Reshaping a Minibinder Against a LytTR-Type Domain

The surface this binder covers is a mostly helical patch, where charged and hydrophobic side chains lie close together, with a little of a strand and a loop alongside. It belongs to an HTH LytTR-type domain-containing protein from Bacillales, and the sequence here may be just one domain of that protein.

Target sequence: MHILSVTSCPDGLSGIYNLSVDAVNYMEGDSAQRRVVIYTLTDVFYMPGSIKFWQTALNNSGYAFADIDRNILVNSANVKLLDSDKKEAYFDYEIKKQSQRCGIAFHKYKVHELFIRTFNPDVVIR

The binder is a 65-residue minibinder that meets the patch with its first and second helices.

Starting binder sequence: SQLIREIEEHIEQMKIDRPKLRQKIIDYTEAGGDKATQDALREMLGDFIEDLPLLQAILAMLKSQ

A model of the two together, with the target as the first chain:
């Protein structure tokens, strides 16, 4: 399994933490600051680089990350539910108002649904 | 399998939709349509170009299992 060296604040002042790739739900690109924001179920982390670089690196390391919308990269393995009406990915089976979610570009929804189902056959499609 | 069938169906639908989208871009551009809409339509065509080989690769992988 692979580990990311990340920070808990955007400017690196927190120092370095080790984060398992398996814990990553999604990443959001911040091109203005040349970094990515990493979302786990409970925490937010930061590392330098671009969505394109990390998608390439992770998918060449045995993972299946999908660029489901502009500047959003989702870990297919952690998507638990896809809402086909709202075009949204969720990381929990029980959806509440505050539940973590990612919007999927409408014209690409089916491609991403099929991709996620390929690499995560346990995903629930609603 | 159902997943394989769904991927095959979507690939065929994309092959049908891609030339229609290309023609829509041509028609809208010749009619002097606004630049923002032209750009959005061309981005969608680019997505078709990228997504079709992705689905074909997934299909080949699944059929080899």
């Amino acid at each position: 399994m692979h580990i990311l060296s990340v920070t808990s604040c955007p400017d690196g002042l927190s120092g370095i933490y080790n984060l398992s790739v398996d814990a990553v739900n999604y990443m959001e690109g911040d091109s203005a600051q040349r970094r990515v924001v990493i979302y786990t179920l409970t925490d937010v982390f930061y590392m330098p680089g671009s969505i394109k670089f990390w998608q390439t690196a992770l998918n060449n390391s045995g993972y299946a990350f999908a660029d489901i919308d502009r500047n959003i990269l989702v870990n297919s393995a952690n998507v638990k539910l896809l809402d086909s009406d709202k075009k949204e990915a969720y990381f929990d089976y029980e959806i509440k108002k505050q539940s973590q979610r990612c919007g999927i570009a409408f014209h690409k929804y089916k491609v991403h649904e099929l991709f996620i189902r390929t690499f995560n056959p346990d995903v629930v499609i609603r | 399998s159902q997943l394989i069938r769904e991927i095959e169906e979507h690939i065929e639908q994309m092959k049908i939709d891609r030339p229609k989208l290309r023609q829509k871009i041509i028609d809208y551009t010749e009619a002097g349509g606004d630049k923002a809409t032209q750009d959005a339509l061309r981005e969608m065509l680019g997505d078709f170009i990228e997504d079709l080989p992705l689905l074909q690769a997934i299909l080949a992988m699944l059929k080899s299992q």

Every structure and binding outcome here is a computer's prediction rather than a measurement. Each variant is made from, and compared with, the parent sequence, meaning the best design up to that point. All edits are in the binder.

1. Suppose the parent sequence acquires p.Asp51Ile: which way does binding move? Prediction: downward, most likely. Binder Asp51, on helix 2, forms a salt bridge with target Lys108 and rests against target Val111. Isoleucine touches both but has no charge to offer the lysine, and binder Leu55 also loses contact with target Leu114. Extra hydrophobic surface seems a poor exchange for the charge pair, so Asp51 stays.

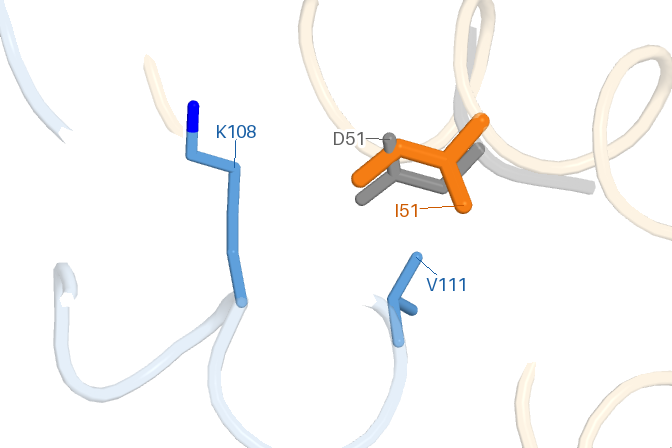
The p.Asp51Ile edit beside target Lys108 and Val111, with the old side chain in gray, the new one in orange and target residues in blue. Here and below, any dashes link polar atoms that lie close in one sampled model; the text follows the consensus of the predictions, so the two can differ.

2. Can you tell whether p.Glu6Gln damages the interface? Prediction: yes, binding likely suffers. On helix 1, binder Glu6 makes salt bridges with target Lys110 and Arg117, although it also lies near the negative target Glu113. Glutamine, similar in size but neutral, is left with a hydrogen bond to Arg117. The attraction given up apparently outweighs any repulsion relieved, and the edit is dropped.

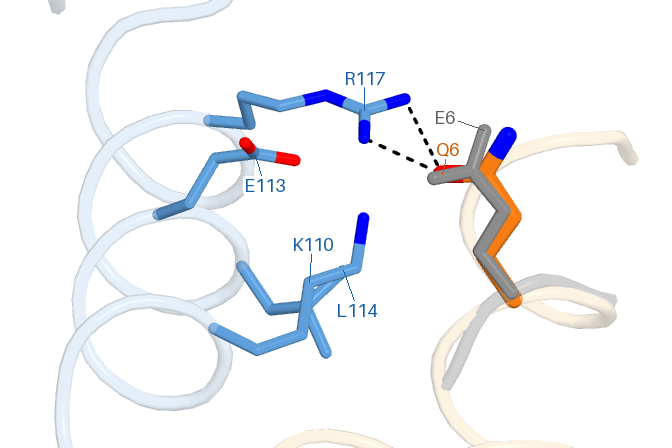
The p.Glu6Gln edit with target Lys110, Glu113, Leu114 and Arg117.

3. Is the p.Glu43Gln variant likely to gain or lose affinity? Prediction: neither; affinity probably holds. Binder Glu43, on helix 2, pairs with target Arg70, whereas glutamine finds no lasting partner. The same chemical swap that is costly at position 6 makes little difference here, which suggests that salt bridges vary in their worth. With no gain, the parent sequence keeps Glu43.

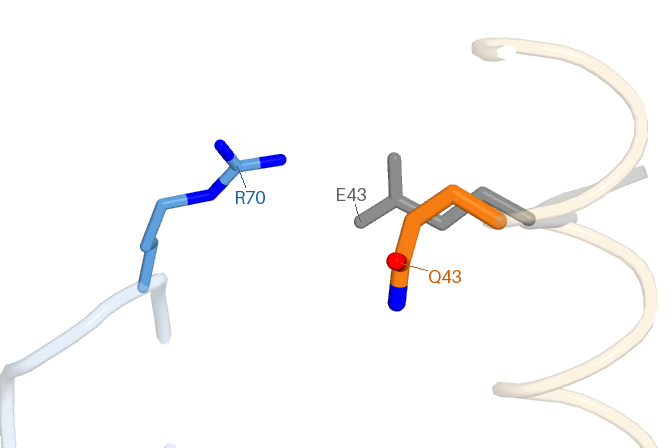
The p.Glu43Gln edit with target Arg70.

4. If the parent sequence takes on p.Glu6Met, where does binding go? Prediction: sharply downward, most likely. Methionine is long and flexible but cannot reproduce the salt bridges from binder Glu6 to target Lys110 and Arg117. This variant cannot be placed reliably on the target, so its contacts are unknown, and blaming the missing charge is an inference. Glu6 remains.

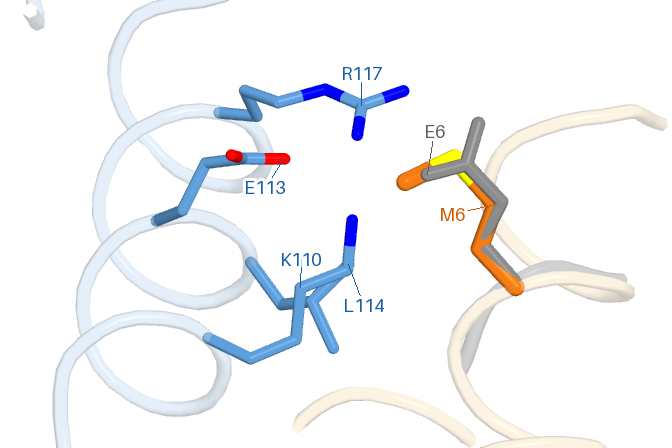
The p.Glu6Met variant laid onto the pose of the parent sequence, with target Lys110, Glu113, Leu114 and Arg117.

5. Does p.Asp47Arg harm the interface between binder and target? Prediction: yes, binding likely weakens. Binder Asp47, on helix 2, hydrogen-bonds to target His107 and nestles against both that residue and target Lys108. Arginine retains only the contact with Lys108. Losing the histidine while bringing a positive charge up to a lysine plausibly explains the decline, and the edit is set aside.

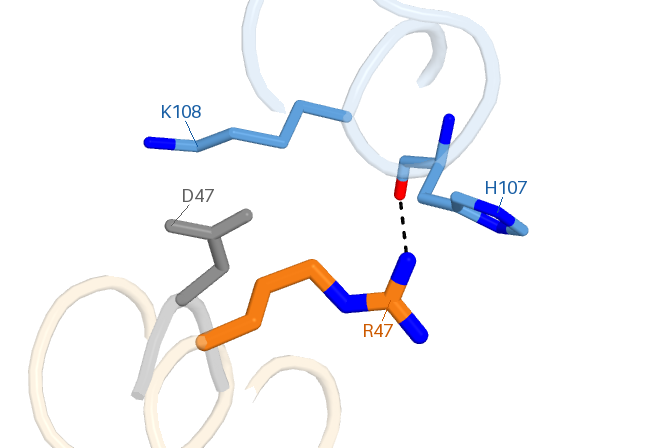
The p.Asp47Arg edit with target His107 and Lys108.

6. Should we expect p.Glu6Thr to raise or lower affinity? Prediction: it likely lowers affinity a great deal. Threonine is polar, but it has neither the charge nor the reach with which binder Glu6 engages target Lys110 and Arg117. No dependable bound arrangement emerges for us to inspect. Glutamine, methionine and threonine all lack a negative charge, which points to that feature as the important one. Glu6 is retained.

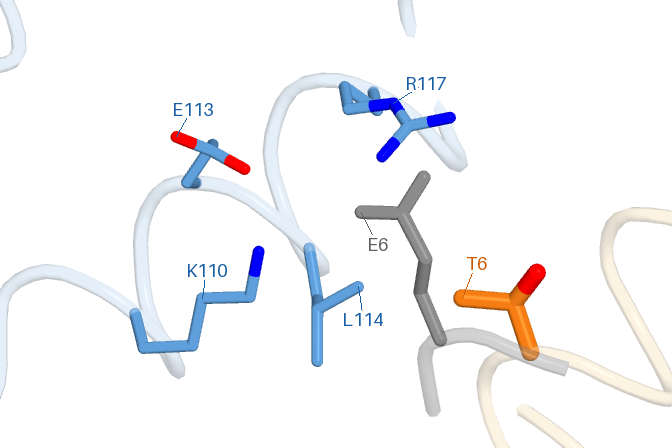
The p.Glu6Thr edit with target Lys110, Glu113, Leu114 and Arg117.

7. Imagine p.His10Gln in the parent sequence: in which direction does binding shift? Prediction: upward, most likely. Binder His10, on helix 1, lies against target Lys110 and Leu114, and glutamine keeps the same neighbours. Elsewhere, binder Asp51 now sits near the like-charged target Asp67, hardly an obvious benefit. The contacts do not explain the gain, though a flexible amide may fit more easily than a ring. The edit is carried forward.

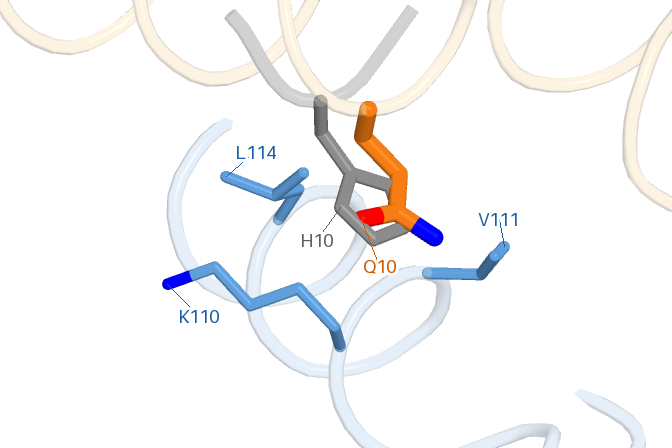
The p.His10Gln edit with target Lys110, Val111 and Leu114.

8. Would you say that p.Leu3Thr damages the interface? Prediction: yes, binding likely suffers badly. Near the start of helix 1, binder Leu3 presses against target Arg117 and Thr118, which the shorter, more polar threonine only grazes. Binder Asp51 is no longer close to target Asp67, but any relief there seems small beside the lost packing. Leu3 stays.

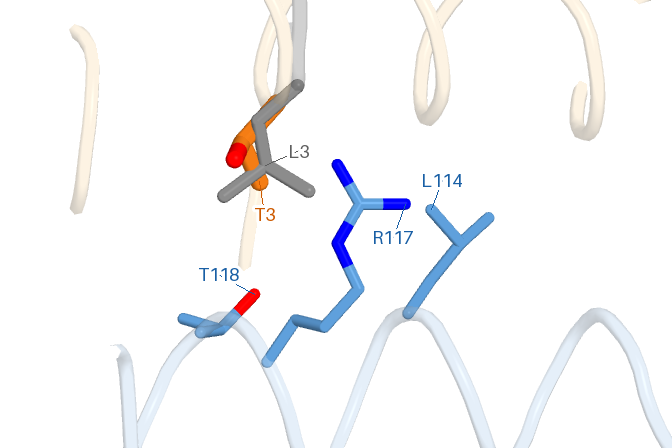
The p.Leu3Thr edit with target Leu114, Arg117 and Thr118.

9. Does the p.Ile58Val variant stand to gain or lose affinity? Prediction: it is likely to gain. In the parent sequence, binder Ile58 on helix 2 touches target Phe115, Thr118 and Phe119. Valine, one carbon smaller, keeps Phe115 and Thr118 and gives up Phe119. A lost contact does not itself explain an improvement, but perhaps the smaller hydrophobic group settles more comfortably. Val58 joins Gln10 in the parent sequence.

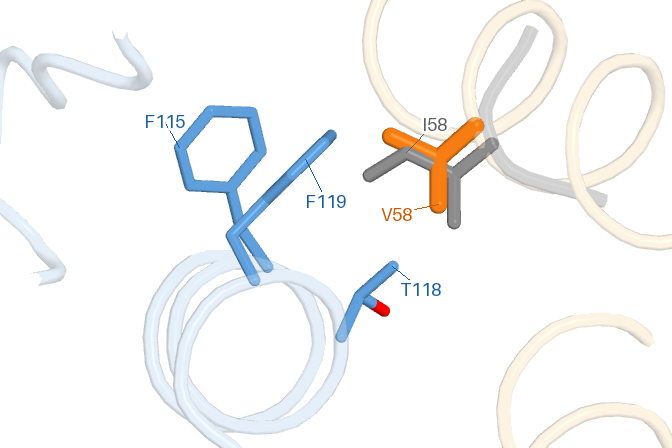
The p.Ile58Val edit with target Phe115, Thr118 and Phe119.

10. Give the parent sequence p.Met44Gln, and which way does binding move? Prediction: probably nowhere; it stays about level. Binder Met44, on helix 2, leans on target His107, and glutamine does likewise. This contact appears to accept either a polar or a nonpolar side chain of roughly that length. The parent sequence keeps Met44.

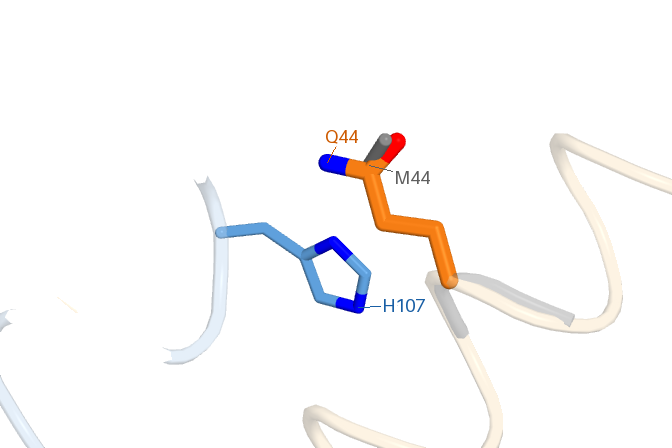
The p.Met44Gln edit with target His107.

11. Can you judge whether p.Leu55Ser hurts the interface? Prediction: yes, binding likely suffers severely. Binder Leu55, on helix 2, sits against the hydrophobic target residues Val111 and Leu114. Serine is small and polar, and would presumably leave them poorly covered. That reading is tentative, because the variant's placement on the target is too uncertain to reveal its contacts. The edit is discarded.

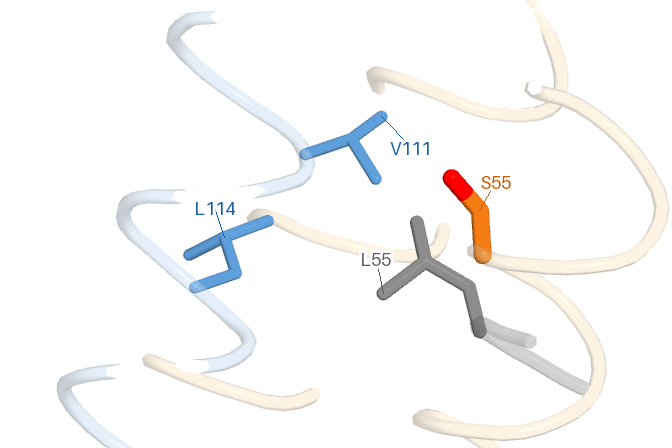
The p.Leu55Ser edit with target Val111 and Leu114.

12. What is your assessment of p.Asp47Glu: affinity gained or lost? Prediction: likely lost, and by a wide margin. Glutamate preserves the charge of binder Asp47 and its hydrogen bond to target His107, but the close packing against target His107 and Lys108 disappears. A single added methylene group seems to spoil the fit, implying that charge alone is insufficient here. Asp47 remains.

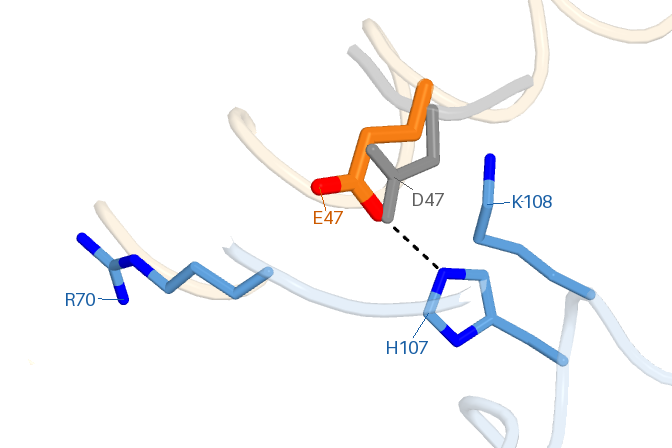
The p.Asp47Glu edit with target Arg70, His107 and Lys108.

13. Were the parent sequence to acquire p.Phe48Ala, where would binding head? Prediction: it probably stays flat. Binder Phe48, on helix 2, only brushes target His107, and alanine makes no persistent contact with the target. Removing even a large ring can evidently cost little when that ring is scarcely engaged. The edit brings no advantage and is not kept.

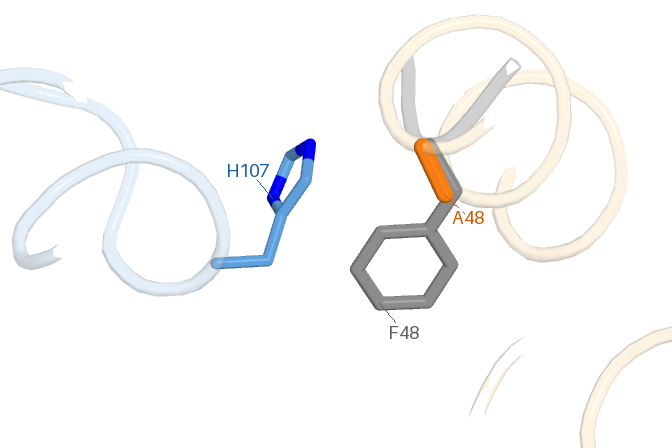
The p.Phe48Ala edit with target His107.

14. Does the interface suffer under p.Val58Gln? Prediction: yes, binding likely falls steeply. Binder Val58 fits against target Phe115 and Thr118. Glutamine still touches Phe115 but trades the packing at Thr118 for a hydrogen bond. Farther off, binder Met14 loses contact with target Val111, and binder Glu50 is no longer near the like-charged target Asp67. The new bond probably cannot repay the cost of putting an amide in a largely hydrophobic spot, and Val58 stays.

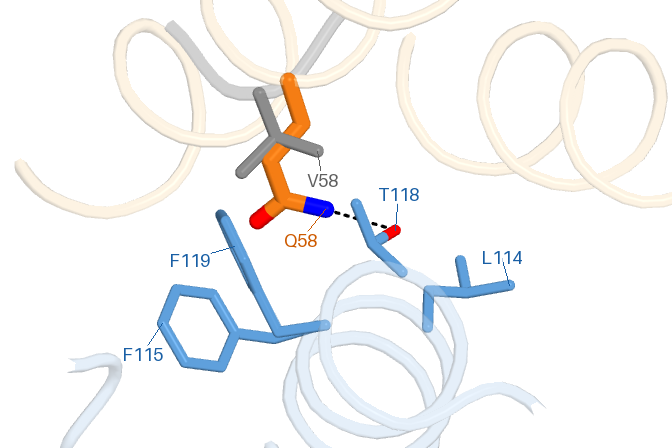
The p.Val58Gln edit with target Leu114, Phe115, Thr118 and Phe119.

15. Is affinity likely to rise or fall with p.Leu54Phe? Prediction: it is likely to fall a long way. Binder Leu54, on helix 2, meets target Phe115, while phenylalanine reaches target Val111 as well. The contacts alone do not account for the loss. One possibility is that the rigid ring is too bulky to let the helices seat well. Leu54 is retained.

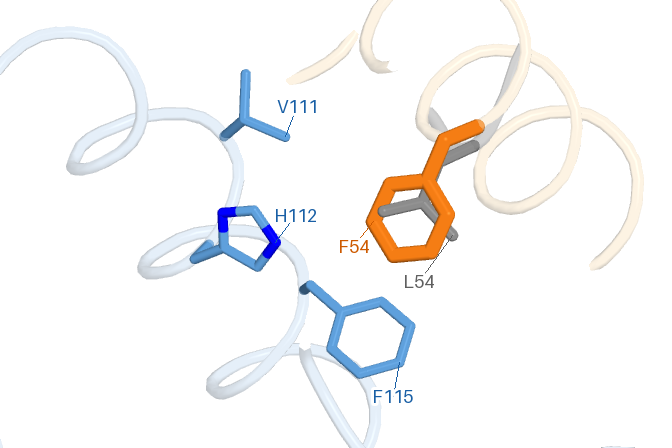
The p.Leu54Phe edit with target Val111, His112 and Phe115.

16. Suppose the parent sequence, now carrying Gln10 and Val58, acquires p.Asp47Arg: which way does binding go? Prediction: far downward, most likely. As in variant 5, arginine touches target Lys108 but forfeits the aspartate's hydrogen bond and packing with target His107. Binder Glu50 also ceases to lie near target Asp67. A long, positive side chain seems ill suited to this site in either background, so Asp47 stays.

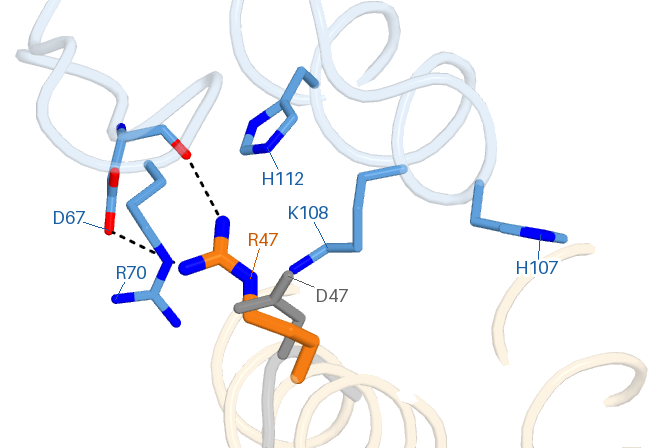
The p.Asp47Arg edit with target Asp67, Arg70, His107, Lys108 and His112.

17. Would you expect p.Val58Ala to damage the interface? Prediction: yes, binding likely suffers. Binder Val58 spans target Phe115 and Thr118, whereas alanine reaches only the threonine. Binder Met61 picks up a contact with Thr118, apparently without making up the difference. Trimming isoleucine to valine is favored, but trimming further seems to leave Phe115 out of reach. The edit is not adopted.

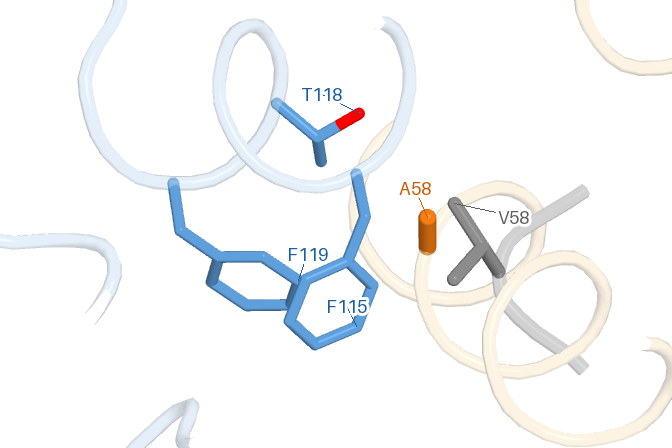
The p.Val58Ala edit with target Phe115, Thr118 and Phe119.

18. How do you rate p.Asp47Leu: a gain or a loss of affinity? Prediction: likely a large loss. Leucine branches much as binder Asp47 does, but it is nonpolar. It touches target His107 without the hydrogen bond and loses contact with target Lys108, while the salt bridge from binder Asp51 to that lysine also breaks. The edit appears to unsettle a shared polar network, and it is left behind.

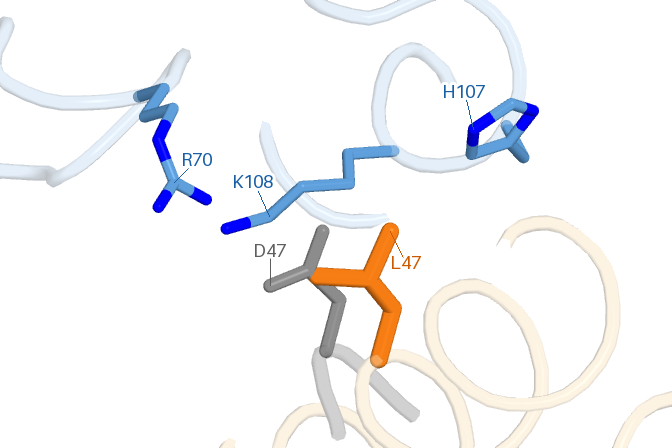
The p.Asp47Leu edit with target Arg70, His107 and Lys108.

The best design overall is p.His10Gln + p.Ile58Val. Its predicted binding is far better than that of the starting design, and its interface is modelled with confidence.

Final binder sequence: SQLIREIEEQIEQMKIDRPKLRQKIIDYTEAGGDKATQDALREMLGDFIEDLPLLQAVLAMLKSQ

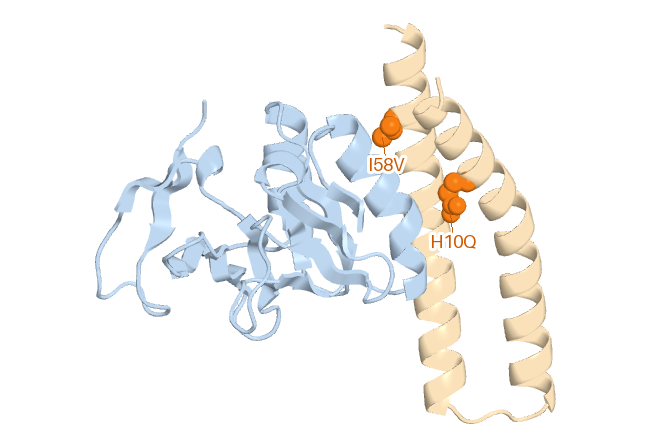
The whole final complex, with the target in pale blue, the binder in pale orange and the changed binder side chains, Gln10 and Val58, as orange spheres.

What, then, does this target want from a binder? The predictions favor acidic side chains at particular places: binder Glu6 facing target Lys110 and Arg117, binder Asp51 facing target Lys108, and the short binder Asp47 fitted against target His107 and Lys108. At binder position 10, beside target Lys110 and Leu114, they prefer glutamine to histidine.

They also favor aliphatic side chains of well-matched size. Binder Leu3 covers target Arg117 and Thr118, binder Leu55 covers target Val111 and Leu114, and binder Leu54 meets target Phe115. At binder position 58, against target Phe115 and Thr118, valine does better than the larger isoleucine or the smaller alanine. Binder positions 43, 44 and 48 each tolerate the one substitution tried. Binder Ile7, Met14, Met61 and Leu62 also touch the target, but their importance is untested.

The predictions argue against removing the charge at binder positions 6 or 51, replacing Asp47 even with glutamate, putting small polar residues at 3 or 55, placing glutamine at 58, or enlarging Leu54 to phenylalanine.